The starting design is a 69-residue minibinder whose two helices rest against an FeS cluster biogenesis domain-containing protein from Lactobacillaceae. Every structure and outcome described here is computed, and none is measured.

The target: MKIEVTEQAQAKLEKYVEADKKILLDLDDGFGRYSDEGTCALLTKFRILVLDEGADLSDYSVHLESPIGTIYFKDSAKAFLDDGMSLKVDPKTQLLVFSNTKEIIDKSVNIIDAK

The starting binder: SRERIELRIFRHNQEIRQLRREEREVERELRRASGEEAEDLEKRLYRIRRAIIFHNFQLKRLYERLRAQ

Computed backbone of the complex, before any changes:
């Protein structure tokens, strides 16, 4: 399964790829190792989690192939998987935008360098 | 806590009921639509159905947590 990552989006992630970090496309839904249990899942809020090479990825069994390597996708977010997935940069906010051919899923995806 | 889990379950069920009503409305409109209007309605229907799938998945996991309490 593939995800487009534009050159501008690649530029924001390049240093983490060069450092052999794991890049996760994560839904902050109150489930799993990296989400707070108190998080309200009614709002669709995605983030890029950057983790060390040895991090636990058991909640991220969907692997998206991209120009910067594998992006690990959260299992609980599988409803958002569809054709034409992309990470782009909003020119006004400089934030990442996650979308597919049918919808803009999250227009303000932050990058979180976590362990 | 059990109360926090039960509140989340209630909220997801509320969203699903609202989404099911919207789904029926969009399905009715789509039967009468053509061209660009039909394409817009199909995209809206896609988003509604995706949201229902998402909320049902959240409910499954919340019930699993509740049973573990």

The binder's second helix supplies most of the interface. Y46 and R47 lie against target E103, with Y46 also touching target K102 and hydrogen bonding to D82 and N100. Binder R50 forms a salt bridge with E103 and leans on target A79 and F80, while binder F54 meets target L27, A41 and F80. Farther along, binder Q58, R61, L62 and R65 gather around target F31. From the first helix, R8 hydrogen bonds to the backbone of target D29 and E37, and R11 touches target L42. Each step mutates the best binder so far, called the incumbent.

Tighter or looser binding after R8P and E15N? Neither, really, by prediction, so the start remains the incumbent. Proline gives up the first-helix arginine's hydrogen bonds to target D29 and E37, while position 15 only grazes target L42 either way. Binder R61 gains a salt bridge with target D29 and a hydrogen bond to S76, which may offset the loss.

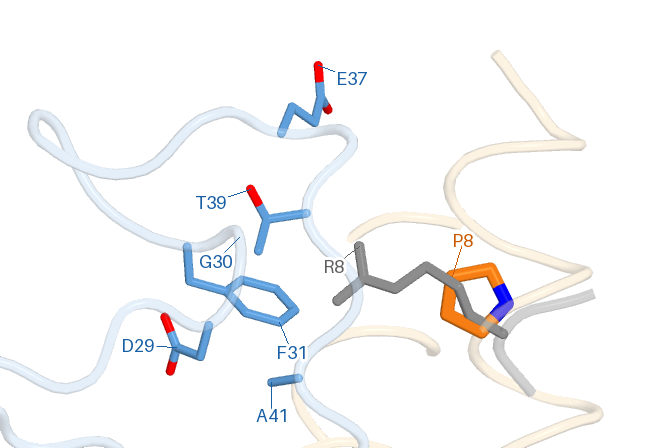
R8P beside target D29, F31 and E37, with the old side chain gray, the new one orange and target residues blue. In every panel, a dashed line is a polar contact in that particular model; the text follows the consensus of the predictions, so the two can differ.

Would you expect R11L to destabilise the complex? No, the complex is predicted to be more stable, and L11 is carried forward. This first-helix position rests against target L42 before and after. A leucine probably makes a better partner for that nonpolar side chain than a long, charged arginine does.

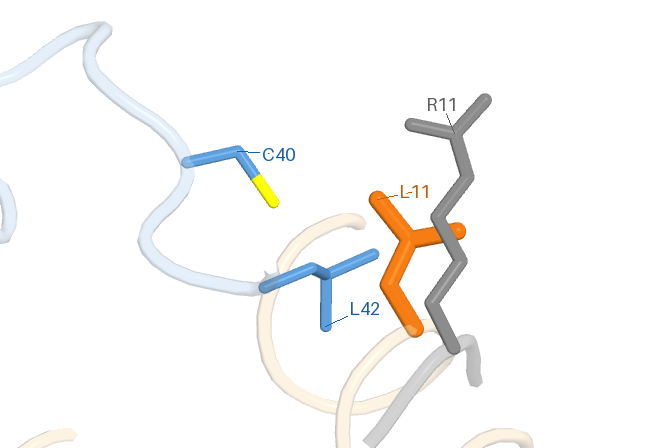
R11L beside target C40 and L42.

The claim is that Y46Q makes a better binder than the incumbent. Agree or disagree? Disagree; it is predicted to bind far worse. The second-helix tyrosine hydrogen bonds to target D82 and lies along K102 and E103, whereas the glutamine variant cannot be placed reliably. Glutamine can hydrogen bond too, but presumably lacks the reach and broad face of the ring.

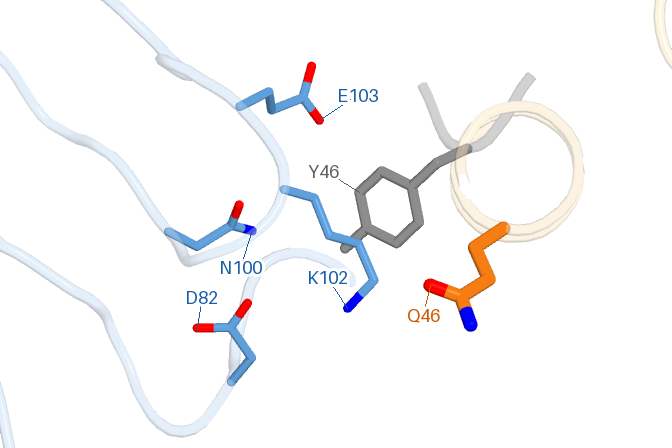
Y46Q with target D82, N100, K102 and E103.

Is the H55K variant a stronger binder than the incumbent? No, it is modelled as much weaker, with no dependable bound arrangement. H55, on the second helix, only brushes target L42, so its contacts do not explain the size of the loss. A full positive charge may be unwelcome beside that leucine.

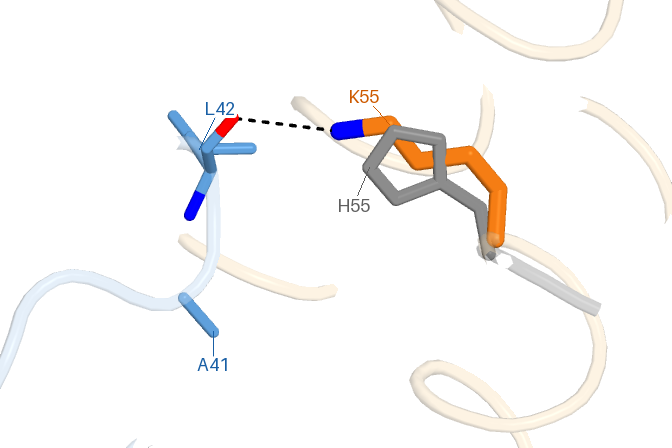
H55K next to target A41 and L42.

Tighter or looser binding after R4K and E29Q? Tighter, by prediction, and both first-helix mutations join the incumbent. Position 4 skims target G38 with either side chain, and binder position 29 has no lasting target contact. Elsewhere, binder R8 gains a hydrogen bond to the backbone of target T39 and contact with C40, and binder F54 meets target A41. The benefit may be indirect, and neither mutation can be credited alone.

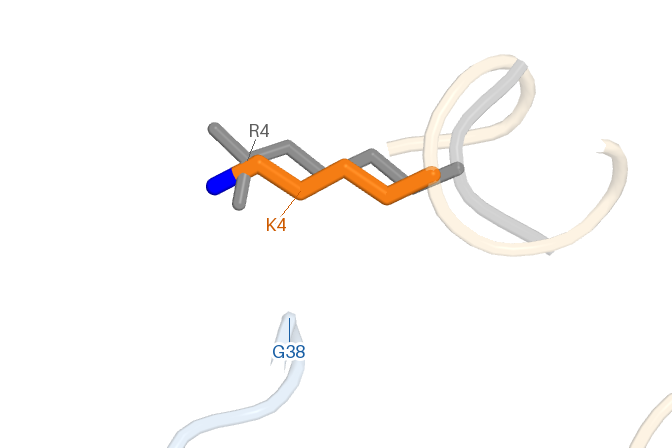
R4K near target G38.

Would you expect Q58F to destabilise the complex? Yes, the predicted loss of stability is large. Q58, on the second helix, hydrogen bonds to target D29 while touching F31, and with phenylalanine the binder's placement becomes uncertain. A ring might seem a good neighbour for F31, but it cannot supply that bond and may crowd the aspartate.

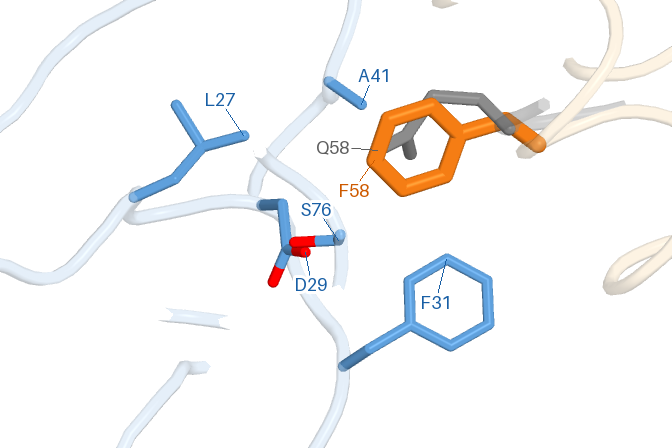
Q58F among target L27, D29, F31, A41 and S76.

Suppose someone claims that L62F improves on the incumbent. Agree or disagree? Disagree; computed binding is far worse. This second-helix position still contacts target F31, but binder F54 loses target A41 and T44, and a hydrogen bond from binder R8 moves from the backbone of target E37 to G38. The larger side chain may shift the whole binder, a cost that a salt bridge gained between binder R65 and target E37 does not appear to repay.

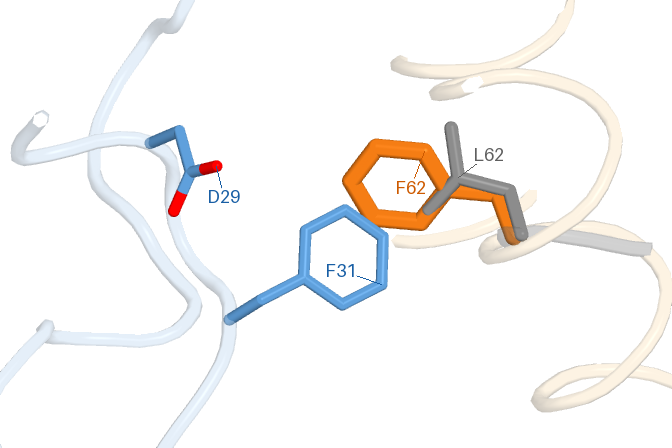
L62F beside target D29 and F31.

Is the variant with H12F and Y46I a stronger binder than the incumbent? No, it is predicted to be far weaker, and it finds no convincing position on the target. In the incumbent, first-helix H12 touches target C40, and Y46 engages target D82, K102 and E103. Losing the tyrosine could be enough, given Y46Q, but the two effects are not separated.

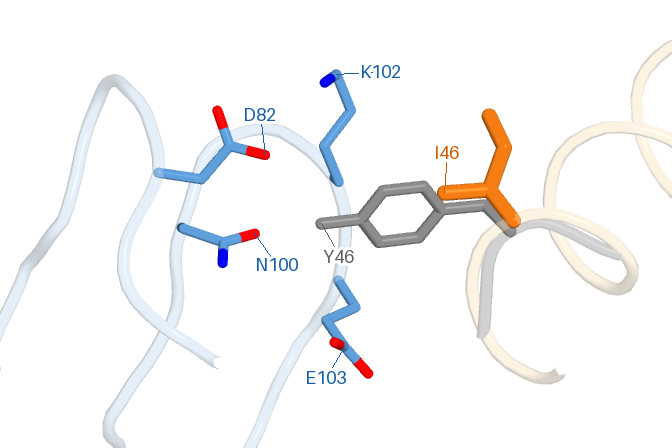
Y46I laid onto the earlier design's pose, with target D82, N100, K102 and E103.

Tighter or looser binding after R61K? Much tighter, by prediction, and K61 is carried forward. The second-helix lysine keeps the arginine's contact with target F31 and adds contact with S76 and a salt bridge with D75. Binder F57 now meets D75 too, and binder Q58 hydrogen bonds to the S76 backbone. Binder K4 settles against target G38, although F54 loses target A41 and T44. The charge is unchanged, so lysine's smaller tip probably fits this target loop better.

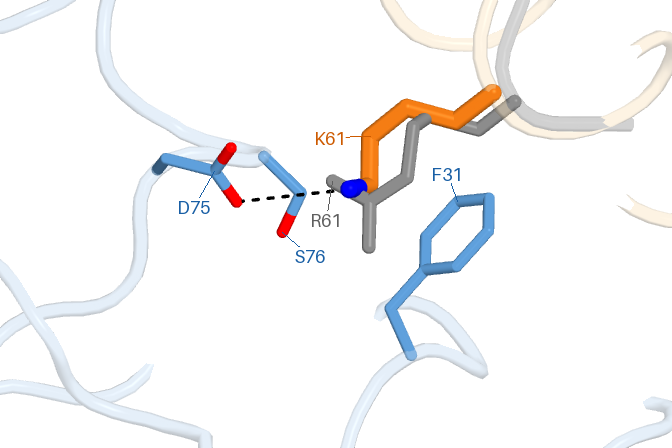
R61K with target F31, D75 and S76.

Would you expect R50E to destabilise the complex? Yes, severely in the prediction, which yields no trustworthy bound structure. The second-helix arginine lies across target A79 and F80 and pairs with E103. Glutamate reverses the charge, likely turning attraction to E103 into repulsion.

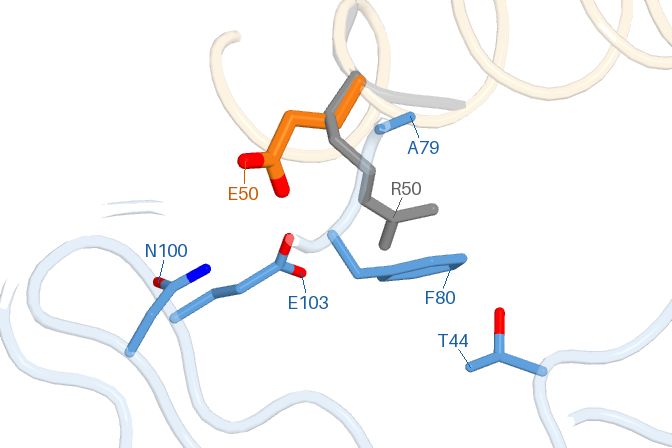
R50E laid onto the earlier design's pose, near target A79, F80 and E103.

The claim is that R50H gives a better binder than the incumbent. Agree or disagree? Disagree; it is expected to bind far worse, and its placement is unresolved. Histidine avoids a negative charge, but it is shorter than arginine and mostly neutral, so it probably cannot maintain the salt bridge with target E103.

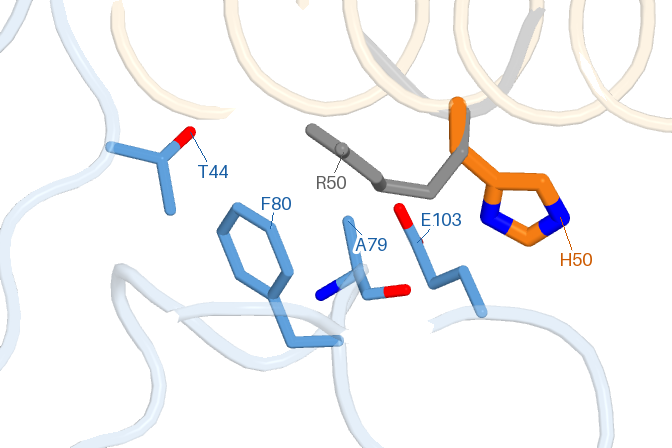
R50H overlaid on the earlier design's pose, with target T44, A79, F80 and E103.

Is the R50Q variant a stronger binder than the incumbent? No, it is computed to be much weaker, with no reliable fit. Glutamine is flexible and polar, yet offers target E103 no positive charge. Hydrogen bonding ability alone seems a poor substitute for arginine's charge and its reach across target A79 and F80.

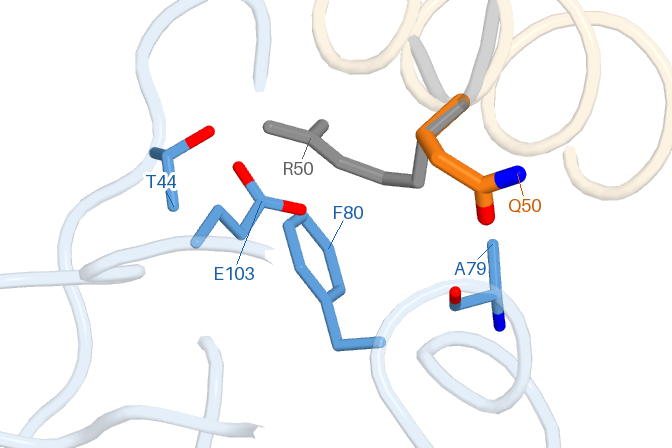
R50Q set onto the earlier design's pose, beside target T44, A79, F80 and E103.

Tighter or looser binding after R50T and L62Y? Far looser, by prediction, and the binding geometry is left in doubt. Threonine is short and neutral where arginine pairs with target E103, and tyrosine adds bulk where leucine meets target F31. Either second-helix mutation could be harmful, and this step cannot divide the blame.

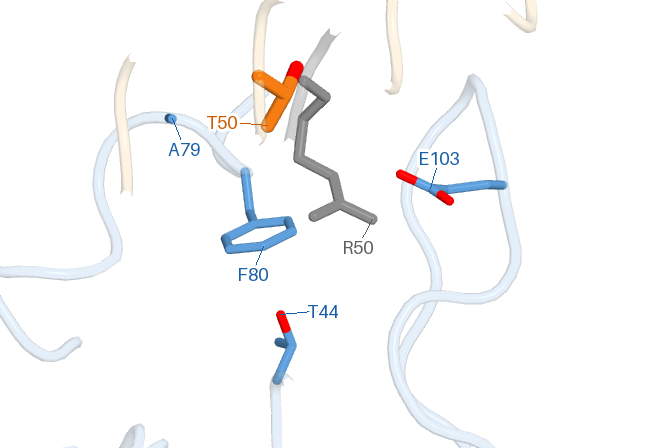
R50T with target T44, A79, F80 and E103.

Would you expect F54E to destabilise the complex? Yes, the complex is predicted to be far less stable, and no clear binding mode emerges. F54 sits midway along the second helix's contact face, against target L27 and F80. Glutamate removes the ring and would bring a charge into that nonpolar patch, where shedding water is probably costly.

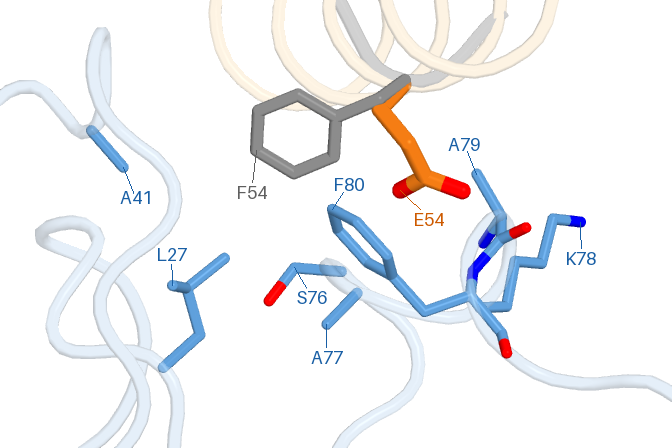
F54E laid onto the earlier design's pose, among target L27, A41, A79 and F80.

Suppose the claim is that L62Y alone beats the incumbent. Agree or disagree? Disagree; modelled binding is far worse. Tyrosine still touches target F31, but binder S1, K4 and R8 lose links to target E37, G38 and D29, respectively. New contacts, including binder H12 with target L42 and binder I53 with target A79, do not make up the difference. As with L62F, a ring here seems to disturb distant parts of the interface.

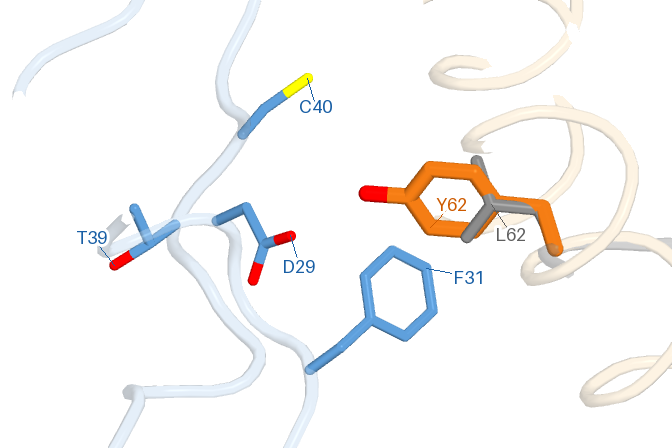
L62Y near target D29, F31, T39 and C40.

Is the K61T variant a stronger binder than the incumbent? No, it is predicted to be much weaker. Threonine retains contact with target F31 but loses S76 and the salt bridge with D75, and binder S1, K4 and R8 also give up contacts. This supports the idea that lysine's value lies in carrying a positive charge out to D75.

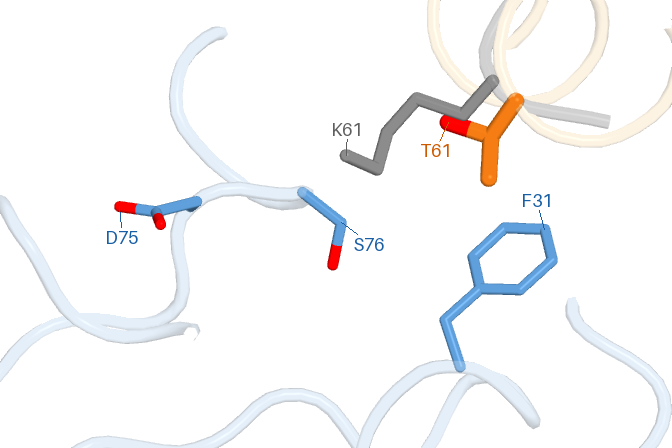
K61T beside target F31, D75 and S76.

Tighter or looser binding after R50Q and F54Y? Much looser, as computed, with no credible placement on the target. The variant removes the arginine that pairs with target E103 and adds a hydroxyl to the ring that meets target L27 and F80. R50Q is already very damaging alone, so this step says little about tyrosine at position 54.

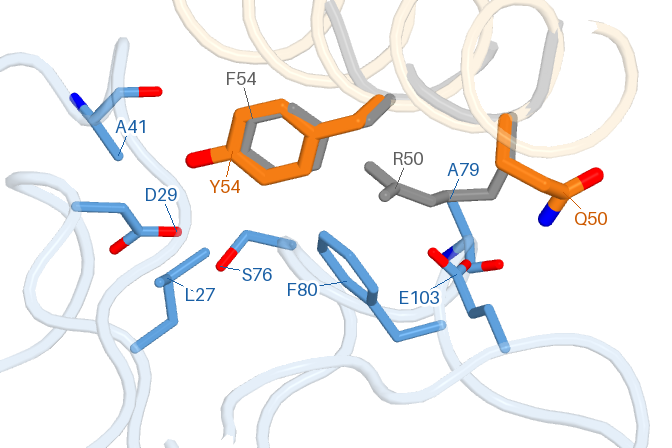
F54Y and R50Q laid onto the earlier design's pose, with target L27, A79, F80 and E103.

Would you expect L62V to destabilise the complex? Yes, predicted stability falls, though less sharply than with the aromatic replacements. The shorter valine hardly reaches target F31, and binder S1, K4 and R8 lose links to target E37, G38 and G30, respectively. Nonpolar character is apparently not enough here without leucine's size and shape.

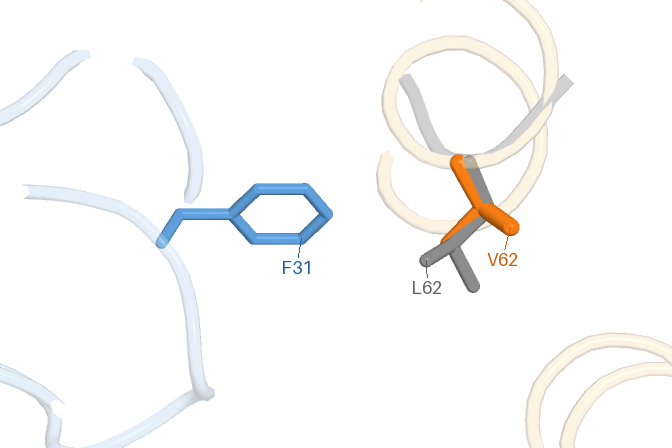
L62V next to target F31.

The claim is that K4R with L11F makes a better binder than the incumbent. Agree or disagree? Disagree; it is predicted to bind far worse. On the first helix, arginine only grazes target G38 where lysine rests against it, and phenylalanine keeps target L42 but loses C40. Binder H12 also loses C40, and binder R8 loses target G30. The bulkier ring may displace this helix, but the two mutations are not tested separately.

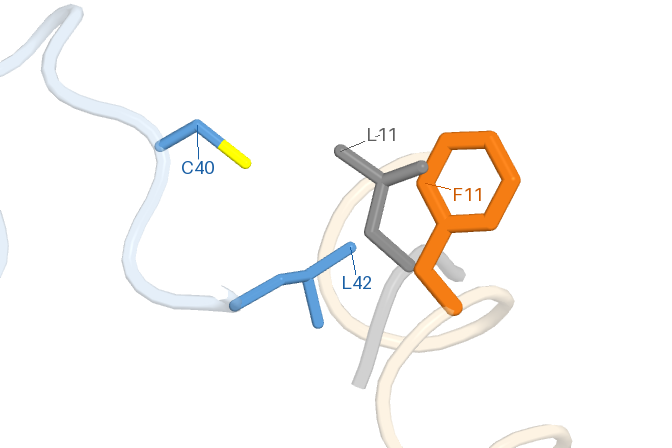
L11F beside target C40 and L42.

Which design comes out best overall? It is the incumbent carrying R4K, R11L, E29Q and R61K, which is predicted to bind far better than the start and has a confidently modelled interface.

Its sequence: SREKIELRIFLHNQEIRQLRREEREVERQLRRASGEEAEDLEKRLYRIRRAIIFHNFQLKKLYERLRAQ

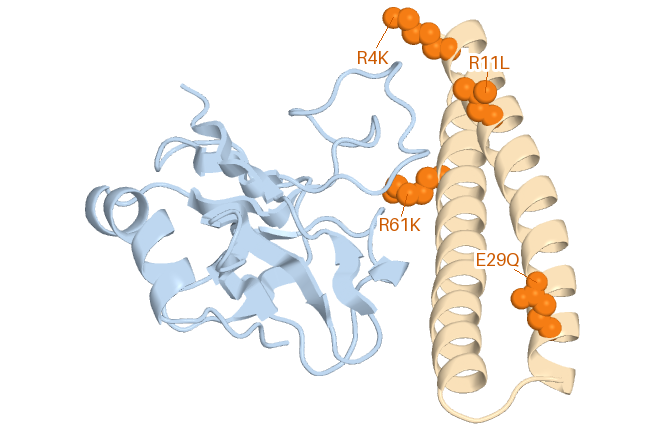
The whole final complex, with the target pale blue, the binder pale orange and side chains that differ from the start shown as orange spheres.

What does this target want from a binder? The predictions favor a second helix that combines nonpolar contacts with well-placed positive charges: arginine at 50 for target E103, and lysine at 61 for target D75. Between them, they favor phenylalanine at 54 against target L27 and F80, and glutamine at 58 to hydrogen bond with target D29 and the S76 backbone. Tyrosine at 46 covers target K102 and E103 at one end, and leucine at 62 fits target F31 at the other. On the first helix, leucine at 11 suits target C40 and L42. Binder R8 bonds extensively to the target backbone, although an early variant that lacks it fares about as well as the start.

The predictions argue against shorter, neutral or acidic replacements at binder position 50, an acid at 54, glutamine at 46, lysine at 55 and threonine at 61. They also discourage adding aromatic bulk around target F31, whether from binder position 58 or 62, and trimming the leucine at 62 to valine.